# Side-chain swaps in an antibody Fv against a DUF2188 protein

The target is a DUF2188 domain-containing protein from a Deltaproteobacteria bacterium.

Target sequence: MPEIKARIFEGHKFMWDGKEYPDQEQALKALKAYQEQNFEAKLVEEEGIFHIYTRRLVKEVVVEGKS

Starting Fv, numbered sequentially along each chain: VH: QVQLPESGPRLVKPSETLSLTCSVSGESINIEDLYWTWIRQHPGKGLEWIGNIYHNGKTDYSPSLKTRLTISIDTSKNQFYLRLNSATAADTAVYYCARGVASFESRSFIHYGMDVWGQGTTVTVSS VL: DIVMTQSPLSLPVTPGEPASISCRSSQSFVKKKKKGLPDWYLQKPGQSPQLLIYLTLLRASGVPDRFSGSGSGTYFTLKISRVEAEDVGVYYCMQSVNRTHTFGQGTKVEIK

Predicted structure:
């Protein structure tokens, strides 16, 4: 049974998206979709099943006059 | 901004040891999901991977160079090193260091690319 | 050992036209549960290599969306939807298996 909640990657907390991907192609398509939606995503493979852990990227906002 | 300047002697005599240093600036070399790598490029040729070292000192070497190759790391100096024993003219190349991003889960190695490269240093092995 | 074979080795292009580079691995990764998901790198004239694509299909930070990667099994492709003059250089695919790395021999892209 996979860890349901969270893992640490590169010092940051990532959350499992709750899905099991039965093949690499489906997992990669999902990973790309997360990246396009401003998520960082990490792929983990165990026993031929793929899991994706995600983290929302913090968008840096630049405002005029802010120092 | 992470930078990876390579340094070391530009001329090495045959049978001597080729030794290079990669100095990492802008981040700590002791980060779990990063690895540090050496790549070389012979004159007019493509890229050849030499080996990796991880923050914990573990290494992976190209099979073709393994018997002559030592890669080491000094986290206190934020540097990693290449030593290639018994140099020959065939070792003449531009040598790059680079940073790789990888996830090391259990029995799985997921590679996210070598995203930062040094500028390269030319080493000539000649009498 | 994995051998990565690129085709073509030389690719003259006209700006504005599409371009495609293929990379074939000597081994299939589908049934061995290995992670042979290649990267693509560009080495512009006089420069160090730079990462373009990782995990077969994800663009590295700052890489224009005219670059795309695809493939599975033993056959992988880098496509440039509309070549620009700044895209000249040597393109390399690279495979990672069992913590080892293997570059293809390179594809030189240059303006006709």
């Amino acid at each position: 049974m996979p860890e349901i909640k969270a893992r640490i990657f590169e010092g940051h907390k990532f959350m499992w998206d709750g899905k099991e991907y039965p093949d690499q192609e489906q997992a990669l398509k999902a990973l790309k979709a997360y990246q396009e939606q401003n998520f960082e995503a990490k792929l983990v493979e165990e026993e031929g099943i793929f899991h994706i852990y995600t983290r929302r990227l913090v968008k840096e906002v630049v405002v005029e006059g802010k120092s | 901004q992470v930078q990876l300047p390579e340094s070391g002697p530009r001329l090495v005599k045959p049978s001597e040891t080729l030794s290079l240093t990669c100095s990492v600036s802008g981040e700590s070399i002791n980060i779990e999901d990063l690895y540090w790598t050496w790549i070389r490029q012979h004159p007019g040729k493509g890229l050849e991977w030499i080996g990796n070292i991880y923050h914990n000192g573990k290494t992976d070497y190209s099979p073709s160079l393994k018997t002559r190759l030592t890669i080491s790391i000094d986290t206190s100096k934020n540097q990693f090193y290449l030593r290639l024993n018994s140099a020959t003219a065939a070792d003449t190349a531009v040598y790059y260091c680079a940073r790789g991003v990888a996830s090391f889960e259990s029995r799985s190695f997921i590679h996210y690319g070598m995203d930062v490269w040094g500028q390269g240093t030319t080493v000539t092995v000649s009498s | 050992d994995i051998v990565m074979t690129q085709s073509p080795l030389s690719l003259p292009v006209t700006p504005g036209e599409p371009a495609s580079i293929s990379c074939r691995s000597s081994q299939s990764f589908v049934k061995k549960k290995k992670k042979g998901l290649p990267d693509w790198y560009l080495q512009k004239p006089g420069q160090s290599p730079q990462l373009l694509i990782y995990l077969t299909l994800l663009r590295a930070s700052g890489v224009p969306d005219r670059f795309s990667g695809s493939g599975s099994g033993t056959y992988f492709t880098l496509k440039i939807s509309r070549v620009e003059a700044e895209d000249v250089g040597v393109y390399y695919c690279m495979q990672s298996v069992n913590r080892t790395h293997t570059f293809g021999q390179g594809t030189k892209v240059e303006i006709k």

Every structure here, and every gain, loss or neutral result, is computed rather than measured.

## CDR-L2 and the target's helix

What is the binding outcome of light-chain Leu58Met? A predicted improvement. The starting design has no reliably modelled binding position, whereas the variant rests Met58 against the target's helical residues Leu31, Lys32 and Gln35. Methionine's flexible, unbranched side chain may fit this surface more easily than leucine. The variant becomes the current lead.

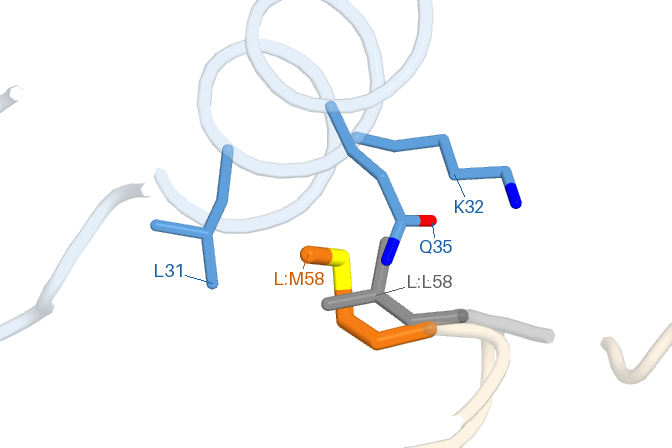
Light-chain Leu58Met beside target Leu31, Lys32 and Gln35, with the old side chain gray, the new one orange and target residues blue. In every panel, a dashed line is a polar contact in that particular model; some don't hold up in repeat predictions, and the text doesn't count them.

## CDR-H3 and the target's strands

Is a colleague right to think that heavy-chain Ile110Thr binds more poorly than the current lead? Yes, predicted binding is far worse. Ile110 lies against the target's strand at Leu43, Val44 and Glu45, but with threonine the complex can no longer be modelled with confidence. The smaller, more polar side chain probably covers this partly hydrophobic patch poorly. Ile110 stays.

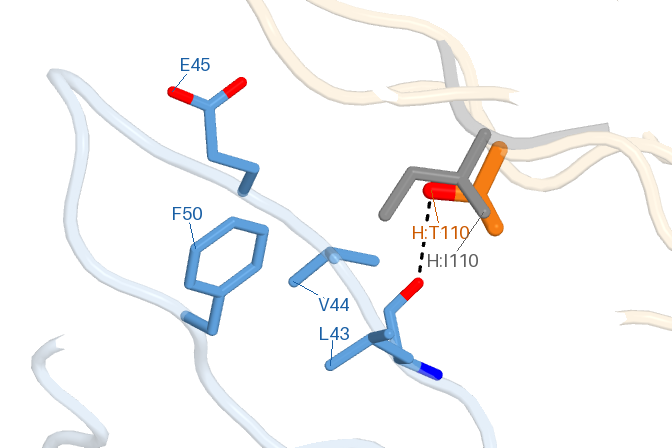
Heavy-chain Ile110Thr with target Leu43, Val44, Glu45 and Phe50.

What is the likely effect of heavy-chain Ser106Thr? Likely a loss in binding. Ser106 only grazes target Glu46, and the variant has no dependable placement. Threonine's extra methyl group might crowd the loop, though so faint a contact does not explain the result. Serine is kept.

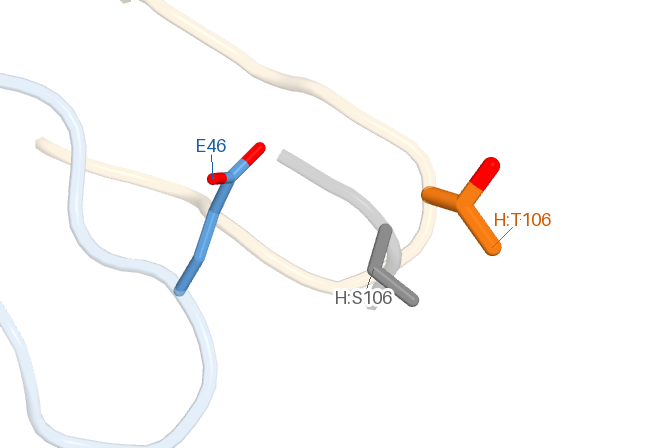
Heavy-chain Ser106Thr near target Glu46.

What is the binding outcome of heavy-chain Arg99Asn together with Ser106Asp? A large predicted reduction. In the current lead, Arg99 brushes target Glu10 and Ser106 brushes target Glu46, while the variant's position is uncertain. Removing a positive charge and adding a negative one plausibly suits these acidic neighbors badly, but neither swap can be blamed alone. Both are dropped.

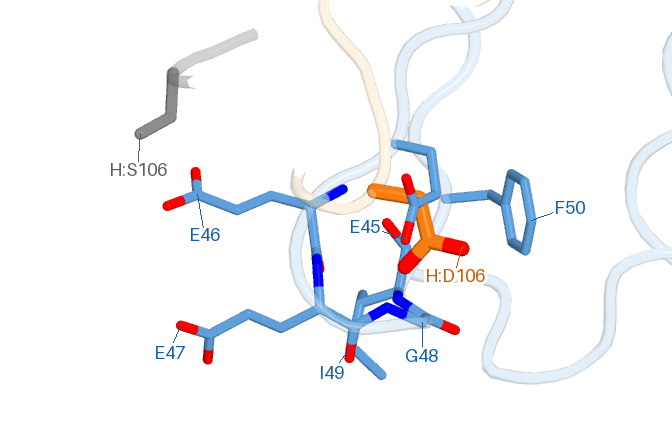
Heavy-chain Ser106Asp, laid onto the earlier design's pose, with target residues Glu45 through Phe50.

## CDR-L1

Does light-chain Lys33Gly weaken binding, as a colleague suspects? No, predicted binding is comparable. Neither lysine nor glycine holds a steady contact with the target here, which may be why losing the side chain matters little. The current lead keeps Lys33.

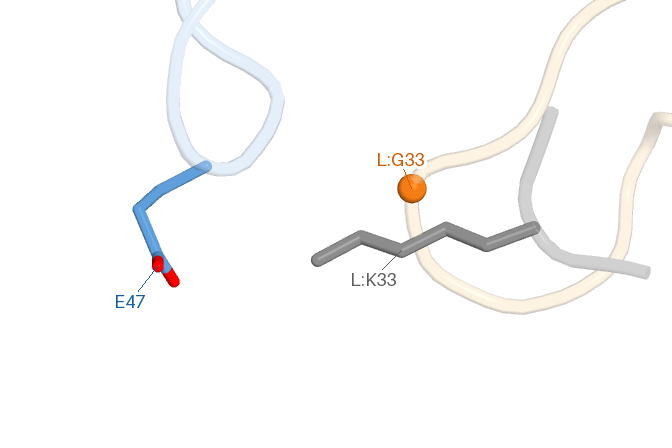
Light-chain Lys33Gly with target Glu47.

## CDR-H3 and the target's glutamates

What is the likely effect of heavy-chain Glu105Ser? Likely a gain in binding. Glu105 forms a salt bridge with target Arg7 and lies along Val44, Glu45 and Glu46, but this puts its negative charge close to that of Glu46. Ser105 instead hydrogen-bonds to the backbone of target Glu45 and still touches Glu46.

Relief from repulsion, along with the new hydrogen bond, seems to outweigh losing both the salt bridge and heavy-chain Ser108's packing against target Glu45. This variant is the new lead.

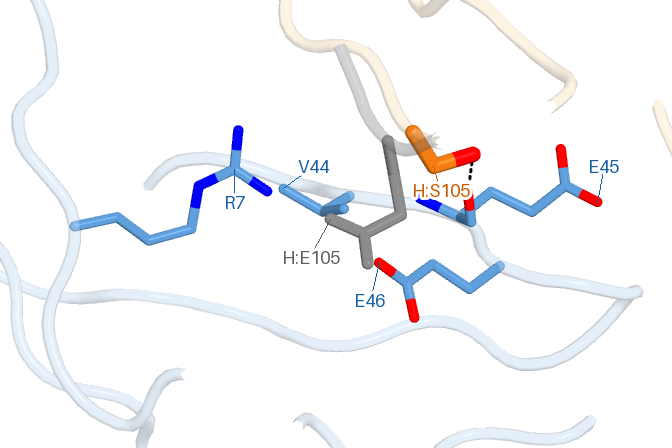
Heavy-chain Glu105Ser with target Arg7, Val44, Glu45 and Glu46.

What is the binding outcome of heavy-chain Arg107Thr? A predicted improvement. Arg107 has no lasting contact despite the nearby acidic residues. Thr107 nestles against Glu47, in a target loop, and hydrogen-bonds to its backbone, suggesting that a short polar group suits the spot. Elsewhere, heavy-chain Arg99 gains a salt bridge with target Glu10, and heavy-chain Tyr112 settles against target Leu43. The swap is carried forward.

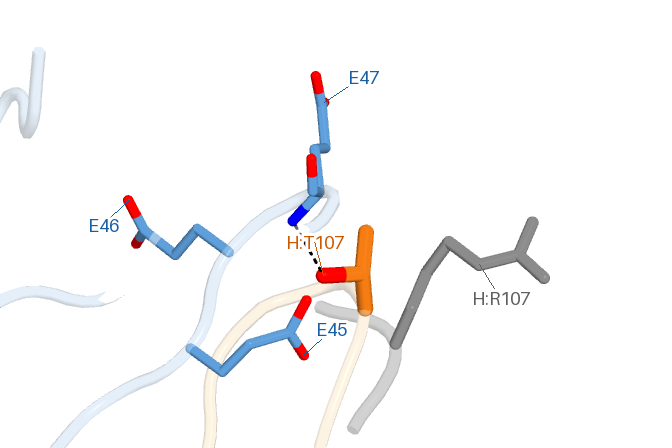
Heavy-chain Arg107Thr with target Glu45, Glu46 and Glu47.

A colleague expects heavy-chain Thr107Arg with Ser108Gly to bind less well than the current lead; is that so? Yes, the prediction agrees. Arg107 now forms a salt bridge with target Glu45 but gives up threonine's hold on Glu47. Gly108 loses serine's hydrogen bond and packing with Glu45. Heavy-chain Ser103 also leaves target Phe9, and heavy-chain Phe104 loses its backbone hydrogen bond to target Arg7.

The earlier comparison at position 107 suggests that arginine contributes to the loss, while glycine's share is unknown. Neither swap is kept.

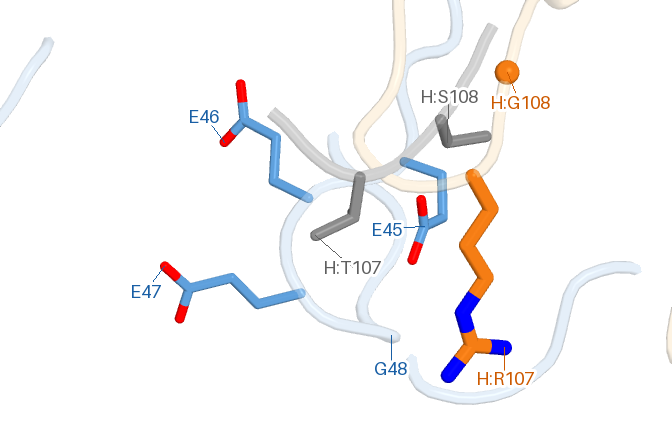
Heavy-chain Thr107Arg and Ser108Gly with target Glu45, Glu46, Glu47 and Gly48.

What is the likely effect of heavy-chain Phe104Leu with light-chain Tyr54Met? Likely a large loss in binding. Leu104 preserves the hydrogen bond from its own backbone to target Arg7, and Met54, in the framework, loses only tyrosine's glancing contact with target Gln35. These small changes do not explain the drop. Either aromatic ring might support the binder's own shape, and both are retained.

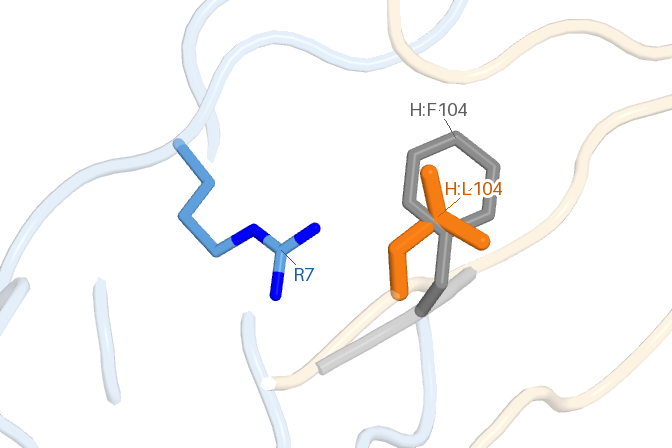
Heavy-chain Phe104Leu beside target Arg7.

What is the binding outcome of heavy-chain Thr107His? A predicted reduction. Histidine makes only marginal contact with target Glu47, losing threonine's close fit and its hydrogen bond to that residue's backbone. Like arginine, it may be too large to take threonine's place. Thr107 remains.

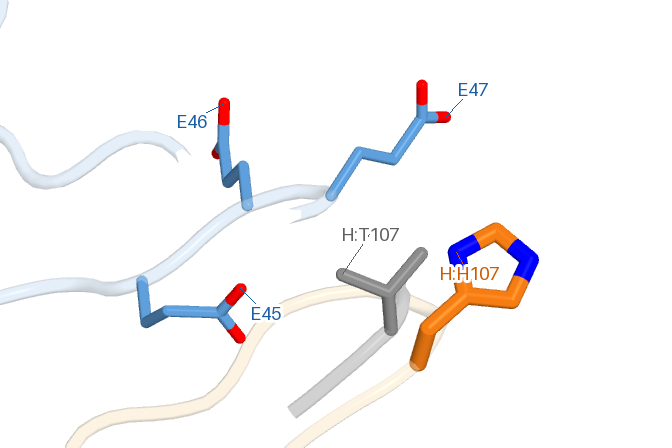
Heavy-chain Thr107His with target Glu45, Glu46 and Glu47.

## CDR-H3 and CDR-L2, on strand and helix

Is a colleague correct that heavy-chain Tyr112Asp with light-chain Leu57Gln binds more poorly? Yes, predicted binding falls. Tyr112 rests on target Lys42 and Leu43 and hydrogen-bonds to the Leu43 backbone, whereas Asp112 offers only a salt bridge with Lys42.

Leu57 lies against target Leu28 and Lys32, with its own backbone hydrogen-bonded to Lys32. Gln57 still touches Lys32, but trades the other contacts for a hydrogen bond to the Leu28 backbone. Heavy-chain Ser103 also loses touch with target Phe9. The new polar contacts apparently fail to repay the lost packing, though the two swaps cannot be separated. The current lead stands.

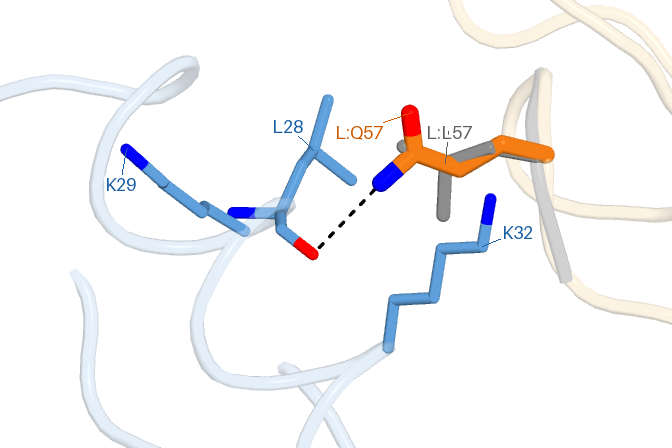
Light-chain Leu57Gln with target Leu28, Lys29 and Lys32.

What is the likely effect of heavy-chain Tyr112Pro with light-chain Leu57Phe? Likely a large loss in binding. No trustworthy complex emerges to compare with tyrosine's hold on target Lys42 and Leu43, or leucine's on target Leu28 and Lys32. Proline could distort CDR-H3, or phenylalanine could crowd the target's helix. Both swaps are discarded.

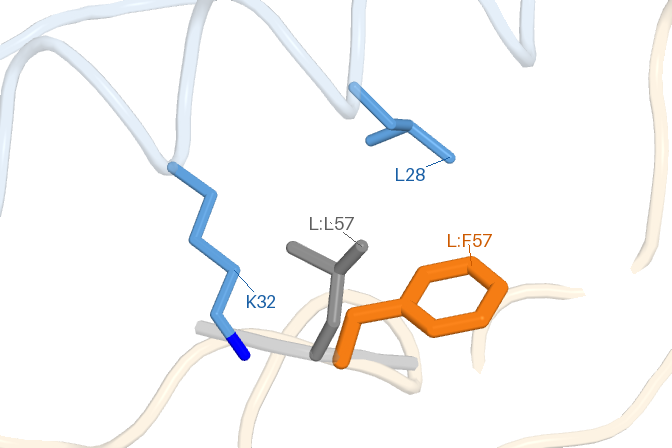
Light-chain Leu57Phe with target Leu28 and Lys32.

## CDR-H1

What is the binding outcome of heavy-chain Asp33Arg? A large predicted reduction. Asp33 touches target Phe9 and hydrogen-bonds to the backbone of Glu10. Arg33 still reaches Phe9, but loses that bond and brings positive charge near target Arg7.

Heavy-chain Arg99 and Val101 also lose their contacts with target Glu10, as does heavy-chain Ser103 with Phe9. Repulsion and added bulk probably unsettle the whole patch. Asp33 stays.

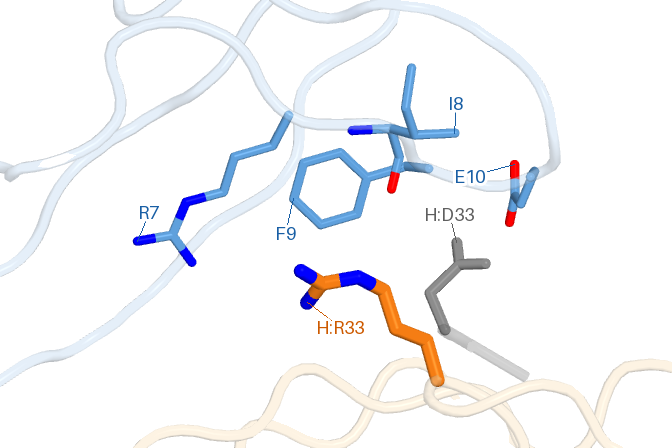
Heavy-chain Asp33Arg with target Arg7, Ile8, Phe9 and Glu10.

## CDR-L1 and CDR-H3 along the target's strands

Does light-chain Lys34Arg with Gly36Ile weaken binding, as a colleague believes? No, it is predicted to bind more strongly. Lys34 merely skims target Gln24, whereas Arg34 lies against target Glu45 and Phe50, an acidic and aromatic pairing that suits its flat, positive tip. Light-chain Lys33 also gains contact with target Gly48.

Position 36 has no steady target contact before or after, but isoleucine could shape the loop, so the credit cannot go to arginine alone. Both swaps join the current lead.

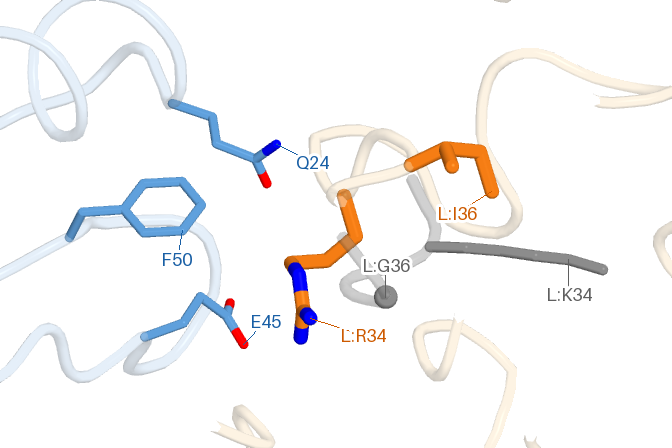
Light-chain Lys34Arg and Gly36Ile with target Gln24, Glu45 and Phe50.

What is the likely effect of heavy-chain Tyr112His? Likely a gain in binding. In the current lead, Tyr112 touches target Lys42 and hydrogen-bonds to the Leu43 backbone. His112 keeps both contacts and also fits against Leu43.

Heavy-chain Ser103, Ser108 and Ile110 gain packing with target Val44, Glu45 and Phe50, respectively, although Ser108 loses a hydrogen bond to the Glu45 backbone. The smaller ring may let the loop sit more snugly. This swap is kept.

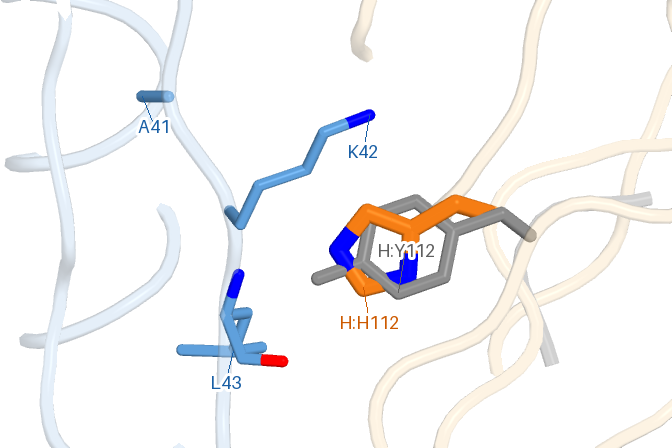
Heavy-chain Tyr112His with target Ala41, Lys42 and Leu43.

## What the target wants from a binder

The best design overall carries heavy-chain Glu105Ser, Arg107Thr and Tyr112His, plus light-chain Lys34Arg, Gly36Ile and Leu58Met. It is predicted to bind far better than the start, with a confidently modelled interface.

Final sequence: VH: QVQLPESGPRLVKPSETLSLTCSVSGESINIEDLYWTWIRQHPGKGLEWIGNIYHNGKTDYSPSLKTRLTISIDTSKNQFYLRLNSATAADTAVYYCARGVASFSSTSFIHHGMDVWGQGTTVTVSS VL: DIVMTQSPLSLPVTPGEPASISCRSSQSFVKKKRKILPDWYLQKPGQSPQLLIYLTLMRASGVPDRFSGSGSGTYFTLKISRVEAEDVGVYYCMQSVNRTHTFGQGTKVEIK

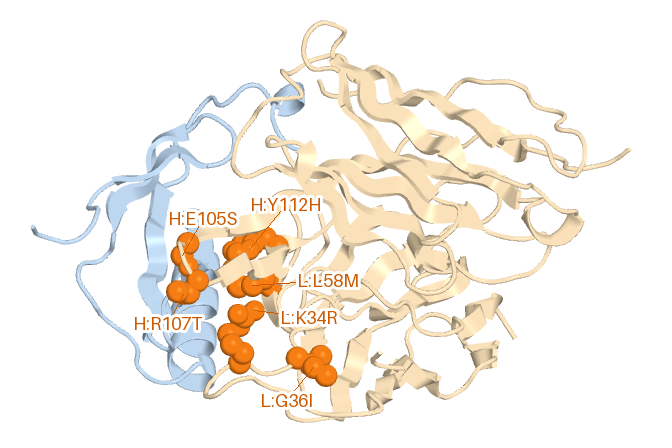
The final complex, with the target pale blue, the binder pale orange and side chains that differ from the start as orange spheres.

The predictions favor a CDR-H3 that follows the target from Lys42 to Glu47. Small hydroxyl-bearing side chains at heavy-chain positions 105 to 108 hydrogen-bond to the backbone and side chains of the target's glutamates. Beside them, hydrophobic Ile110 covers target Leu43, Val44 and Phe50, and the compact ring of His112 meets target Lys42 and Leu43. Heavy-chain Asp33 and Arg99 hold target Glu10 through a hydrogen bond and a salt bridge.

On the light chain, the models favor flexible, nonpolar Met58 against the target's helix. With less certainty, since these positions change only in pairs, they favor Leu57 beside it and Arg34, accompanied by Ile36, reaching target Glu45 and Phe50.

In the heavy chain, the predictions argue against negative charge at 105, positive bulk at 33, large side chains at 107, and threonine at 106 or 110. A salt bridge alone is a poor guide here, as close packing and hydrogen bonds to the target's backbone often accompany better predicted binding.